The target is thiamine-phosphate pyrophosphorylase from Chitinophaga, an enzyme of thiamine biosynthesis. Its site is a mostly helical surface that mixes acidic and aromatic side chains, and the binder is an antibody Fv.

Target sequence, possibly a single domain: MRHIAITMLLIITHPEHVPNETQLWQQLLHAGADAILLRKPQWPPENYAQVLEQTDPVCYSKIMIAGHWELYQHFGLMGVHLSGQQQEQTDEQLIAEYRRQGCRTSTGIHNVAALPLAGNAWDYLLLSPVFDSISKPGYKAQIPPGFKLQKNDCNAKVLALGGVDSTNAAQAKQMGFDGLALLGSIWQTPATAVQQLQHIKSIWNDPML

Starting design: VH: QVQLQESGPGLVKPSETLSLTCTVSGFSVRDAILHWVRQAPGKGLEWLGVIWPDGKTKYNTPFTSRLTISVDTSKNQFSLKLSSVTAADTAVYYCARAKGMSLRHWGQGTLVTVSS VL: EIVLTQSPDFQSVTPKEKVTITCRASQSVSKWLHWYQQKPDQSPKLLIKHASTLLSGIPSRFSGSGSGTDFTLTINSLEAEDAATYYCQQSEAFPPTFGQGTKLEIK

Structure prediction before any mutation:
């Protein structure tokens, strides 16, 4: 059976403020990103609210927020991303209820052994790190060469995160990922972010893969 | 500039449906978070519901079975329907445009009286 | 649902005085509290969002403070045009709720 699943290109925001980033989010979505994950680990909730107020509301249905259940509700966002810590603080039945009400849910995982145990709580699982970090020597991906993603009973879309760029997007697709979570390749040079996304998307969508 | 204007009948009979339209200008209903709020004569403000740009709605709990909020993008309008009204539904009804849940722009309000 | 209790319900004030209105929430609303002004026969007008952020075009004599359960709206040197009913509103939880209002009149 071929799963007719939409490929997921998720843009994770820079952890710090970027000038005009809300305009760039809209441009990235127009250029083919499927969603933005608004994640600013050092920001209080008020700063998240401010940046969302500066965002064109047409974008809200394509924005995931890291934590802050109240802001997901206030702005009518796409869904909520929970860190491992936030996941431990949140009842699984509550997450499933939010999902039943239309909230898209995501979390990070660090090994494929977690996939069979994911159940129905998650729409998206971000597996990291998939590729080596250039900026942190010695922090290597734990994904063996020739790896193929085995989803078995997991219905979540699994996204490759960590070191993903145009040089390895094809490899991530060959591994069987349902899509990509992009951070450094987009925000290293914000002026070319849209072009970088379009390049990565064209590689991902290449019919020869 | 941004403007909102409520319109609809000022008198509705008990058990009938209250139907109001908010006509907006200076922005598109497609690109906005839109609320309805009411105020009974001499009373405070009561939030009724919200509609987001993607068409999702959320209603205040007492109204979930009676209230419908919808958008007509071709007319740049959004509307409220409240079924099975009683005298307790007599109020000034406001439409509003929000940033999240802070209500930035308000219409003038329209009084609806429920009376036989 | 979260109940907001304002104090006082009514105050008769002299121009140029400092006026303080309080809003107490039945449970924490963090910073998700907003202040509105409603003049007679007019719609409400947003003055302050997120407890302390003054909206553009609102005179600087208005300020807000607080977090959690206790919030204050302050008018530093009241003007005659400030005669109105003031409402706080929380957005921490659905449904959003309003305080009962504080009416200010000029002596």
């Amino acid at each position: 059976m071929r799963h007719i699943a939409i490929t997921m290109l998720l843009i994770i925001t820079h952890p710090e403020h970027v000038p005009n980033e809300t305009q760039l989010w809209q441009q990235l979505l127009h250029a083919g990103a499927d969603a933005i994950l608004l994640r600013k680990p050092q920001w209080p909730p008020e700063n998240y609210a401010q940046v969302l107020e500066q965002t064109d509301p047409v974008c809200y249905s394509k924005i995931m927020i890291a934590g802050h259940w109240e802001l997901y509700q206030h702005f009518g966002l796409m869904g909520v991303h929970l860190s491992g810590q936030q996941q431990e603080q949140t009842d699984e039945q509550l997450i499933a209820e939010y999902r039943r009400q239309g909230c898209r849910t995501s979390t990070g995982i660090h090994n494929v052994a977690a996939l069979p145990l994911a159940g129905n709580a998650w729409d998206y699982l971000l597996l990291s790190p998939v590729f080596d970090s250039i900026s942190k020597p010695g922090y290597k991906a734990q994904i063996p060469p020739g790896f193929k993603l085995q989803k078995n009973d997991c219905n979540a879309k699994v996204l490759a995160l960590g070191g993903v760029d145009s040089t390895n997007a094809a490899q991530a697709k060959q591994m069987g990922f349902d899509g990509l979570a992009l951070l450094g390749s987009i925000w290293q040079t914000p002026a070319t972010a849209v072009q970088q996304l379009q390049h990565i998307k064209s590689i991902w969508n290449d019919p020869m893969l | 500039q941004v403007q909102l204007q409520e319109s609809g009948p000022g008198l509705v009979k008990p058990s009938e449906t209250l139907s109001l339209t908010c006509t907006v200008s200076g922005f598109s209903v497609r690109d906005a978070i839109l609320h309805w709020v009411r105020q009974a004569p001499g009373k405070g403000l009561e939030w009724l519901g919200v509609i987001w740009p993607d068409g999702k709605t959320k209603y205040n709990t007492p109204f979930t079975s009676r209230l419908t909020i919808s958008v007509d993008t071709s007319k740049n309008q959004f509307s409220l329907k409240l079924s099975s009204v009683t005298a307790a539904d007599t109020a000034v009804y406001y439409c509003a445009r929000a940033k999240g849940m802070s209500l930035r722009h308000w219409g003038q309000g329209t009084l609806v009286t429920v009376s036989s | 649902e979260i109940v907001l209790t304002q104090s006082p319900d009514f105050q008769s004030v002299t121009p140029k005085e400092k006026v303080t209105i309080t809003c107490r929430a039945s449970q924490s609303v963090s910073k998700w509290l907003h202040w509105y002004q409603q003049k007679p026969d007019q719609s409400p007008k947003l003055l302050i969002k997120h407890a302390s952020t003054l909206l553009s075009g609102i005179p600087s004599r208005f300020s807000g403070s607080g977090s959690g359960t206790d919030f204050t709206l302050t008018i530093n040197s009241l003007e005659a045009e400030d005669a109105a009913t003031y409402y706080c509103q929380q957005s921490e939880a659905f449904p959003p709720t309003f305080g009962q209002g504080t009416k200010l009149e000029i002596k």

Numbering is sequential along each chain. Binder residues carry the prefix VH or VL, and unprefixed residues belong to the target. The site takes in helical residues such as E46, E53, P57, Y60, E70, H74 and F75, along with the loop residues D56, G76 and L77.

All structures and binding changes here are computed predictions, not measurements. Each variant is made from the incumbent, the best design so far, and compared with it. Mutations carry forward only when their variant becomes the incumbent.

## Variant 1: VH W52V

VH W52, in CDR-H2, lies against F75 and G76 and hydrogen-bonds to the backbone of H74. With valine in its place, the design is predicted to bind far worse.

No reliable placement on the target emerges. Valine offers neither a broad ring nor a side-chain hydrogen-bond donor, so it probably cannot keep those contacts.

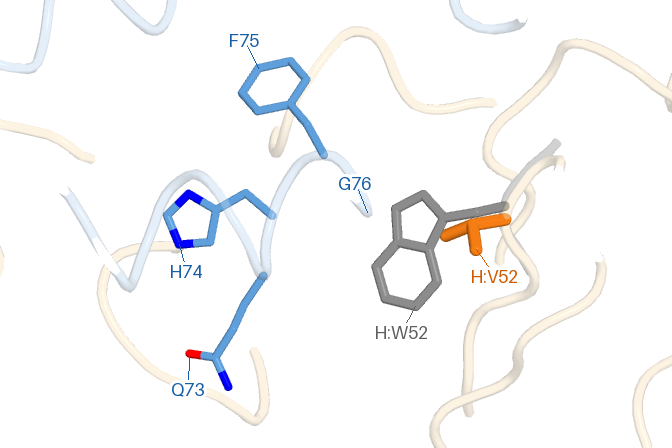
VH W52V is overlaid on the incumbent's pose near H74, F75 and G76, with the old side chain gray, the new one orange and target residues blue. Here and below, any dashes link polar atoms that lie close in one sampled model; a bond that most other predictions lack is treated as absent in the text.

## Variant 2: VH D54T and VH G100H

VH D54 rests against S61, while VH G100, in CDR-H3, only grazes H74 and F75. Changing them to threonine and histidine is expected to hurt.

The binder shifts. The threonine skims P57 and S61, and the histidine meets E53, adding a hydrogen bond through its own backbone. VL K31 gains a salt bridge to E46, but VH I33 leaves Y60 and VL W32 leaves A49. The move may cost more than it gains, though this pair alone cannot show which mutation is responsible.

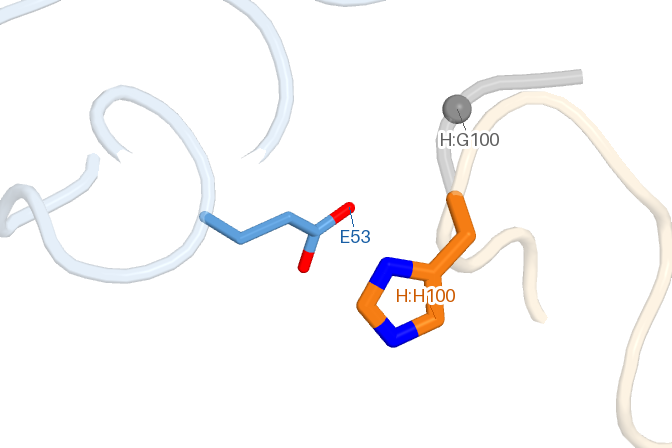
VH G100H appears beside E53, with the incumbent overlaid on the new pose.

## Variant 3: VH G100W and VL H50R

Tryptophan replaces the glycine near H74 and F75, and arginine replaces VL H50, which hydrogen-bonds to E53 from CDR-L2. The pair underperforms in silico.

The tryptophan lies against Q50 and E53, and the arginine forms a salt bridge with E46. Meanwhile, VH K99, VL K31 and VL W32 lose contact with E53, E46 and P45, respectively. Attractive new interactions apparently fail to repay the disturbance to existing ones.

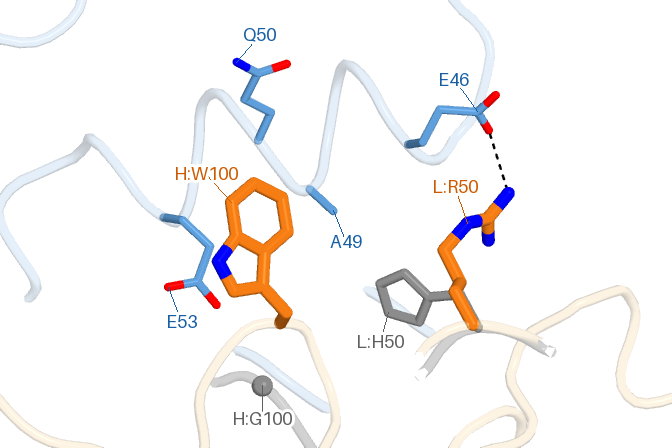
VH G100W and VL H50R are shown with E46, Q50 and E53, the incumbent overlaid on the new pose.

## Variant 4: VH I33M

VH I33, in CDR-H1, fits against the aromatic residues Y60 and F75. Methionine, also hydrophobic but longer and unbranched, is expected to hurt.

It keeps Y60 and loses F75. Hydrogen bonds appear elsewhere, to S61, Q73 and the E53 backbone, but VH W52 and VL S91 give up theirs to H74. The compact shape of isoleucine seems to matter as well as its hydrophobicity.

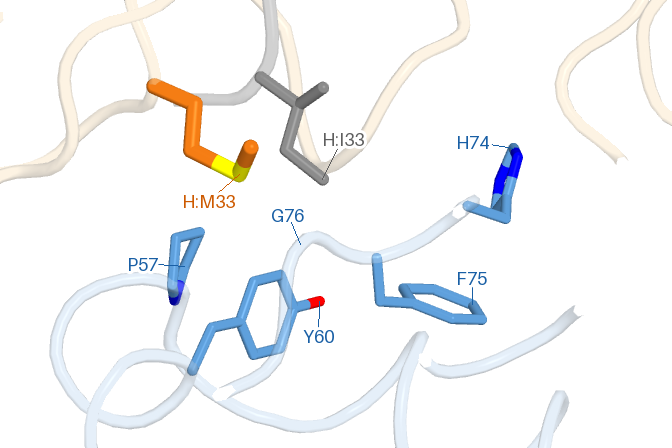
VH I33M is shown among P57, Y60, H74 and F75.

## Variant 5: VH G100R

Arginine now replaces VH G100, which lightly touches H74 and F75. Predicted binding is far worse.

The complex is too uncertain for contacts to be read. A long side chain may not fit here, or the loop may need the backbone freedom of glycine.

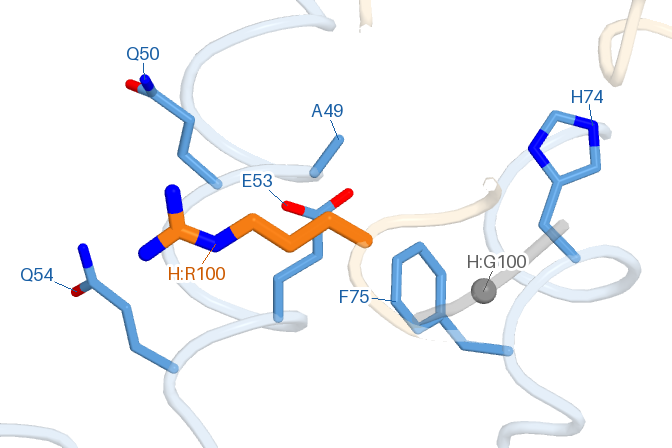
VH G100R is overlaid on the incumbent's pose near Q50, E53, H74 and F75.

## Variant 6: VH I33W

The isoleucine that contacts Y60 and F75 becomes tryptophan. This variant underperforms by a wide margin in silico.

It has no dependable pose. Aromatic neighbors might seem to invite another ring, but the space that suits isoleucine is probably the wrong size or shape for an indole.

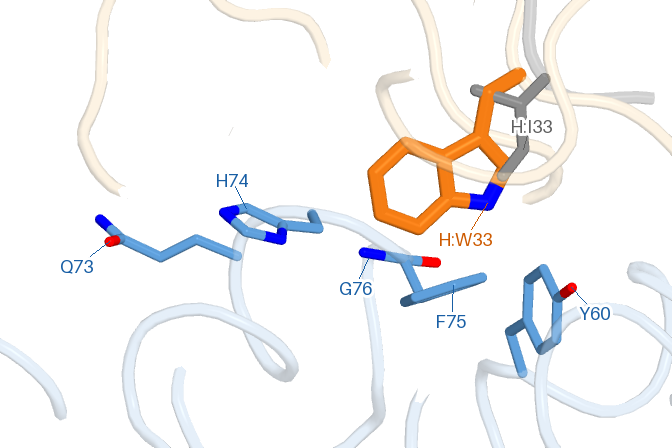
VH I33W is overlaid on the incumbent's pose beside Y60, H74 and F75.

## Variant 7: VH D31Y and VL W32Y

VH D31, in CDR-H1, sits near the like-charged D56. VL W32, in CDR-L1, spreads across P45, A49, E70, L71 and H74 and hydrogen-bonds to E70. Turning both into tyrosine is expected to hurt severely.

No convincing arrangement of the complex results. The tryptophan's broad footprint makes its loss the natural suspect, but the pair does not separate the two effects.

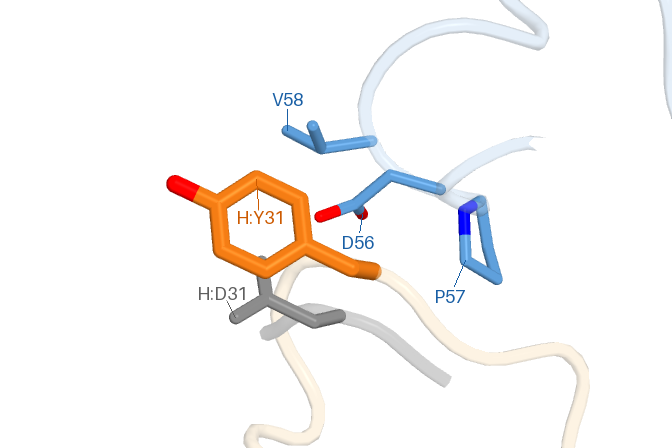
VH D31Y is overlaid on the incumbent's pose next to D56, P57 and V58.

## Variant 8: VH W52L

Leucine takes over from the tryptophan that covers F75 and G76 and bonds to the H74 backbone. The design is predicted to bind much worse.

As with valine, its position on the target is unresolved. A larger aliphatic group is evidently not enough, which suggests a need for reach, hydrogen bonding or both.

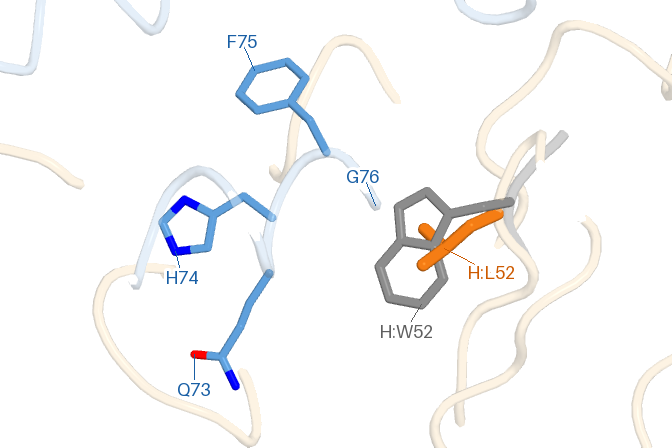
VH W52L is overlaid on the incumbent's pose by Q73, H74, F75 and G76.

## Variant 9: VH D54T

The aspartate resting on S61 becomes threonine, this time alone. Predicted binding is about unchanged, and the incumbent stays.

Threonine only brushes S61, while VH P53 slips off P57 and VL K31 off E46. These contacts appear dispensable. The result also points to VH G100H as the likelier source of trouble in variant 2.

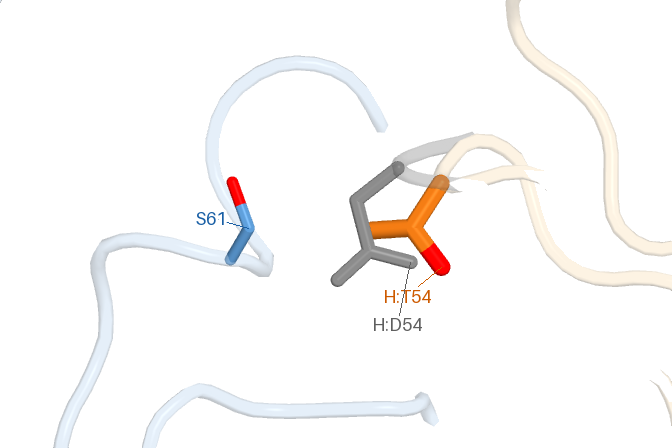
VH D54T is shown beside S61.

## Variant 10: VH G100V

Valine, a small branched residue, replaces the glycine bordering H74 and F75. In silico, it underperforms badly.

The valine contacts E53 and hydrogen-bonds to it through its own backbone. VL W32 loses H74, although VL F94 picks it up. Even a modest side chain seems to unsettle the neighboring packing, and branching near the backbone may also strain the loop.

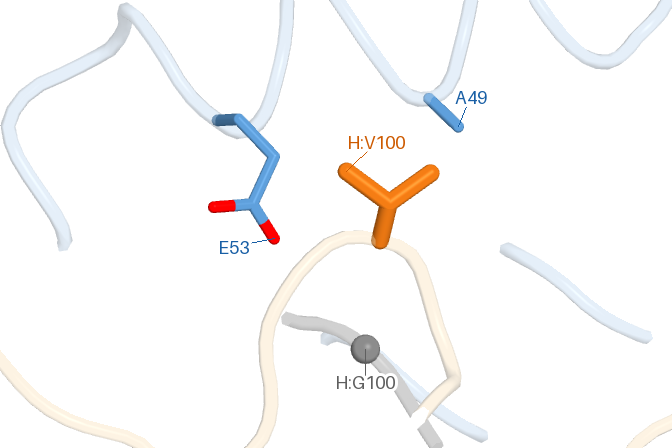
VH G100V appears with A49 and E53, the incumbent overlaid on the new pose.

## Variant 11: VH D31Y

The aspartate near D56 becomes tyrosine, with no accompanying mutation. This is expected to hurt.

The ring settles against V58, but VH P53 loses P57, VH K99 loses E53 and VL W32 loses H74. Its bulk plausibly outweighs any relief of charge repulsion. The penalty is smaller than in variant 7, suggesting that VL W32Y does additional damage there.

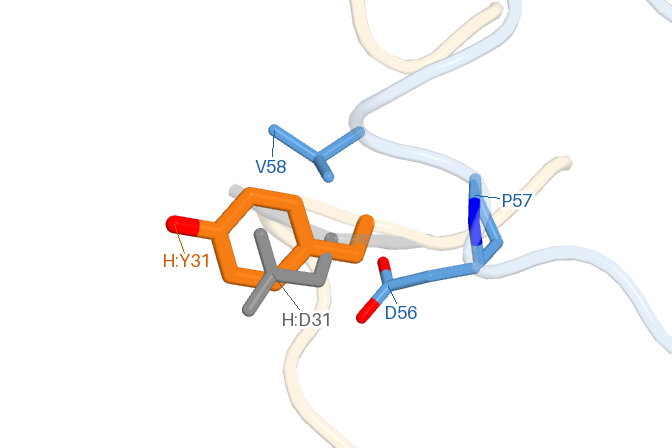
VH D31Y is shown with D56, P57 and V58.

## Variant 12: VH W52R

Arginine replaces the tryptophan that engages H74, F75 and G76. The variant roughly matches the incumbent in silico and is not carried forward.

Arginine retains contact with G76 and hydrogen-bonds to the backbone of Q73. Nearby, the salt bridge to E53 passes from VL K49 to VH K99. Like tryptophan, arginine is long and has a flat group that donates hydrogen bonds, which may explain why it is tolerated where valine and leucine are not.

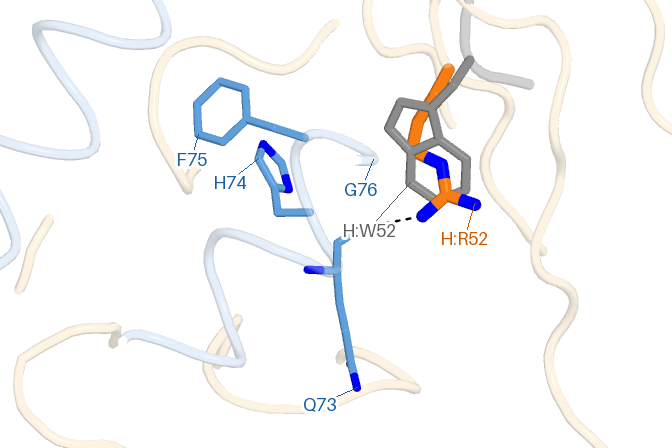
VH W52R is shown alongside Q73, H74, F75 and G76.

## Variant 13: VL E92Q

VL E92, in CDR-L3, holds a negative charge close to E70. With glutamine there, the design is predicted to bind better and becomes the incumbent.

Glutamine makes only glancing contact with E70 and H74. Because it keeps nearly the same shape without the charge, the likely benefit is relief from repulsion. An interface can improve without acquiring a new bond.

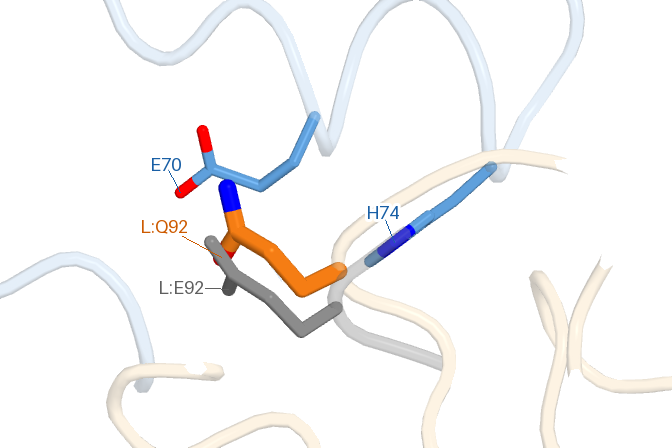
VL E92Q is shown near E70 and H74.

## Variant 14: VH D31S

With VL E92Q in place, serine replaces the aspartate facing D56. The mutation is expected to help, and it joins the incumbent.

Serine lightly touches D56, P57 and V58. Both serine and tyrosine remove the like charge, so their opposite outcomes suggest that this position prefers a residue that is small as well as neutral.

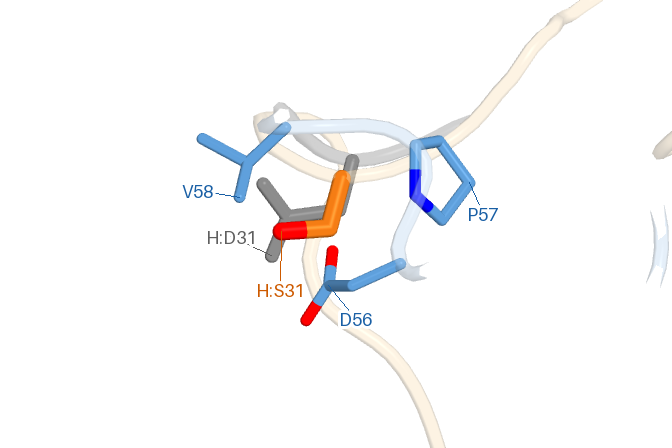
VH D31S appears next to D56, P57 and V58.

## Variant 15: VH D54N and VL W32L

Asparagine replaces the aspartate on S61, and leucine replaces the tryptophan spanning P45, A49, E70, L71 and H74. Together they are predicted to make binding far worse.

Asparagine hardly reaches S61, and leucine keeps only its packing against E70, without the hydrogen bond. Neither mutation is tested alone, but since VH position 54 tolerates threonine, the missing indole is the more plausible cause.

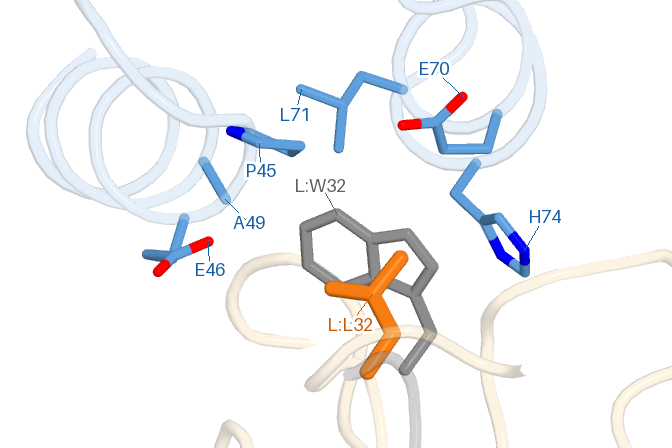
VL W32L is shown among P45, A49, E70, L71 and H74.

## Variant 16: VH G100Q

Flexible, polar glutamine replaces the glycine at the edge of H74 and F75. It falls far short of the incumbent in silico.

Like histidine, tryptophan and valine, it ends up against E53 with a hydrogen bond from its own backbone. VH K99 gains a salt bridge to E53, yet VH I33 loses Y60 and VL W32 loses A49. When such different side chains all fare poorly, the simplest inference is that the preferred fit depends on having none.

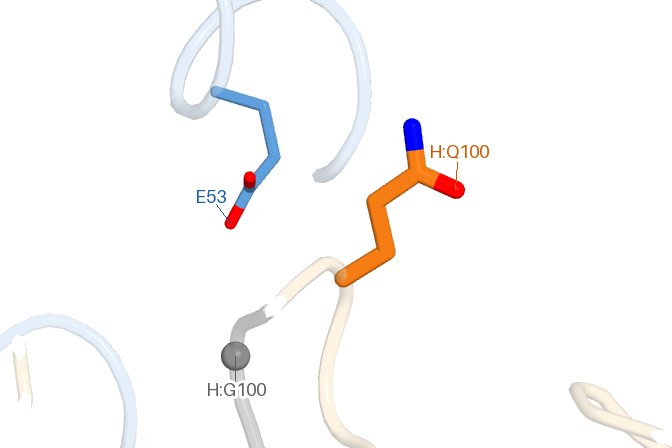
VH G100Q appears by E53, with the incumbent overlaid on the new pose.

## Variant 17: VH A98Q and VL F94T

VH A98, in CDR-H3, has no consistent contact with the target, and VL F94, in CDR-L3, leans on Q73. With glutamine and threonine in their respective places, the variant outperforms the incumbent in silico and replaces it.

Glutamine lies against H74 and hydrogen-bonds to both its side chain and its backbone, while threonine merely skims Q73. Further hydrogen bonds link VH S31 to D56, VH W52 to the F75 backbone, and the VH M101 backbone to H74. VL S91 loses its bond to H74, and VH K99 its contact with E53. Fuller engagement of H74 is a reasonable explanation, but neither mutation can be credited separately.

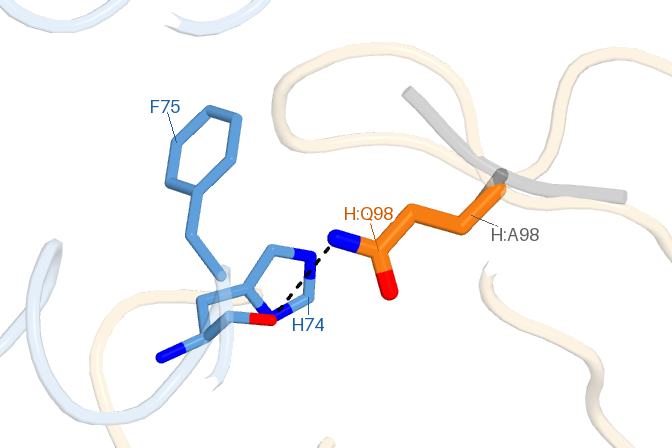
VH A98Q is shown with H74 and F75.

## What this target wants from a binder

The best design is variant 17, which carries VH D31S, VH A98Q, VL E92Q and VL F94T. It is predicted to bind far better than the start, and its interface is modelled with confidence.

Final design: VH: QVQLQESGPGLVKPSETLSLTCTVSGFSVRSAILHWVRQAPGKGLEWLGVIWPDGKTKYNTPFTSRLTISVDTSKNQFSLKLSSVTAADTAVYYCARQKGMSLRHWGQGTLVTVSS VL: EIVLTQSPDFQSVTPKEKVTITCRASQSVSKWLHWYQQKPDQSPKLLIKHASTLLSGIPSRFSGSGSGTDFTLTINSLEAEDAATYYCQQSQATPPTFGQGTKLEIK

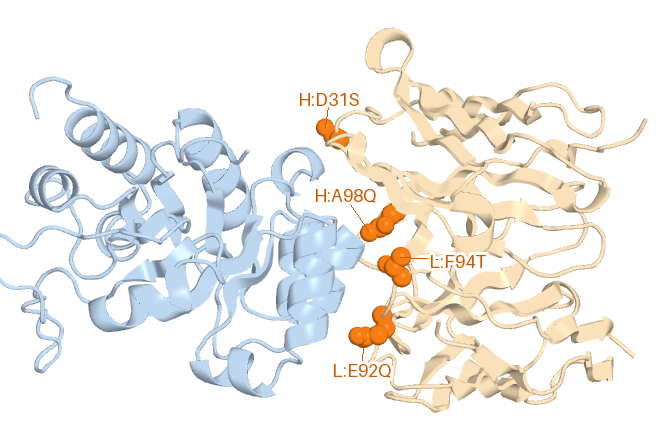
The whole final complex shows the target in pale blue and the binder in pale orange, with side chains that differ from the start as orange spheres.

The predictions favor an interface organized around H74 and F75. VH Q98 supplies an amide that hydrogen-bonds to H74, though it is tested only together with VL F94T, and VH M101 adds hydrophobic packing against L71, H74 and F75. VH position 33 does best with compact isoleucine against Y60 and F75. VH position 52 appears to need a long hydrogen-bond donor that reaches the target's backbone, either tryptophan or arginine. VL W32 provides a broad ring from P45 across to L71, and both paired variants that replace it are predicted to bind far worse.

Around this core, the predictions favor neutral residues where binder acids would face target acids: a small serine at VH position 31 near D56, and glutamine at VL position 92 near E70. VL K49 provides a complementary charge for E53.

They disfavor every side chain tried at VH G100, methionine or tryptophan at VH position 33, a bulky ring at VH position 31, and short aliphatic residues at VH position 52. In these models, a new contact seldom compensates for disturbing the packing already there.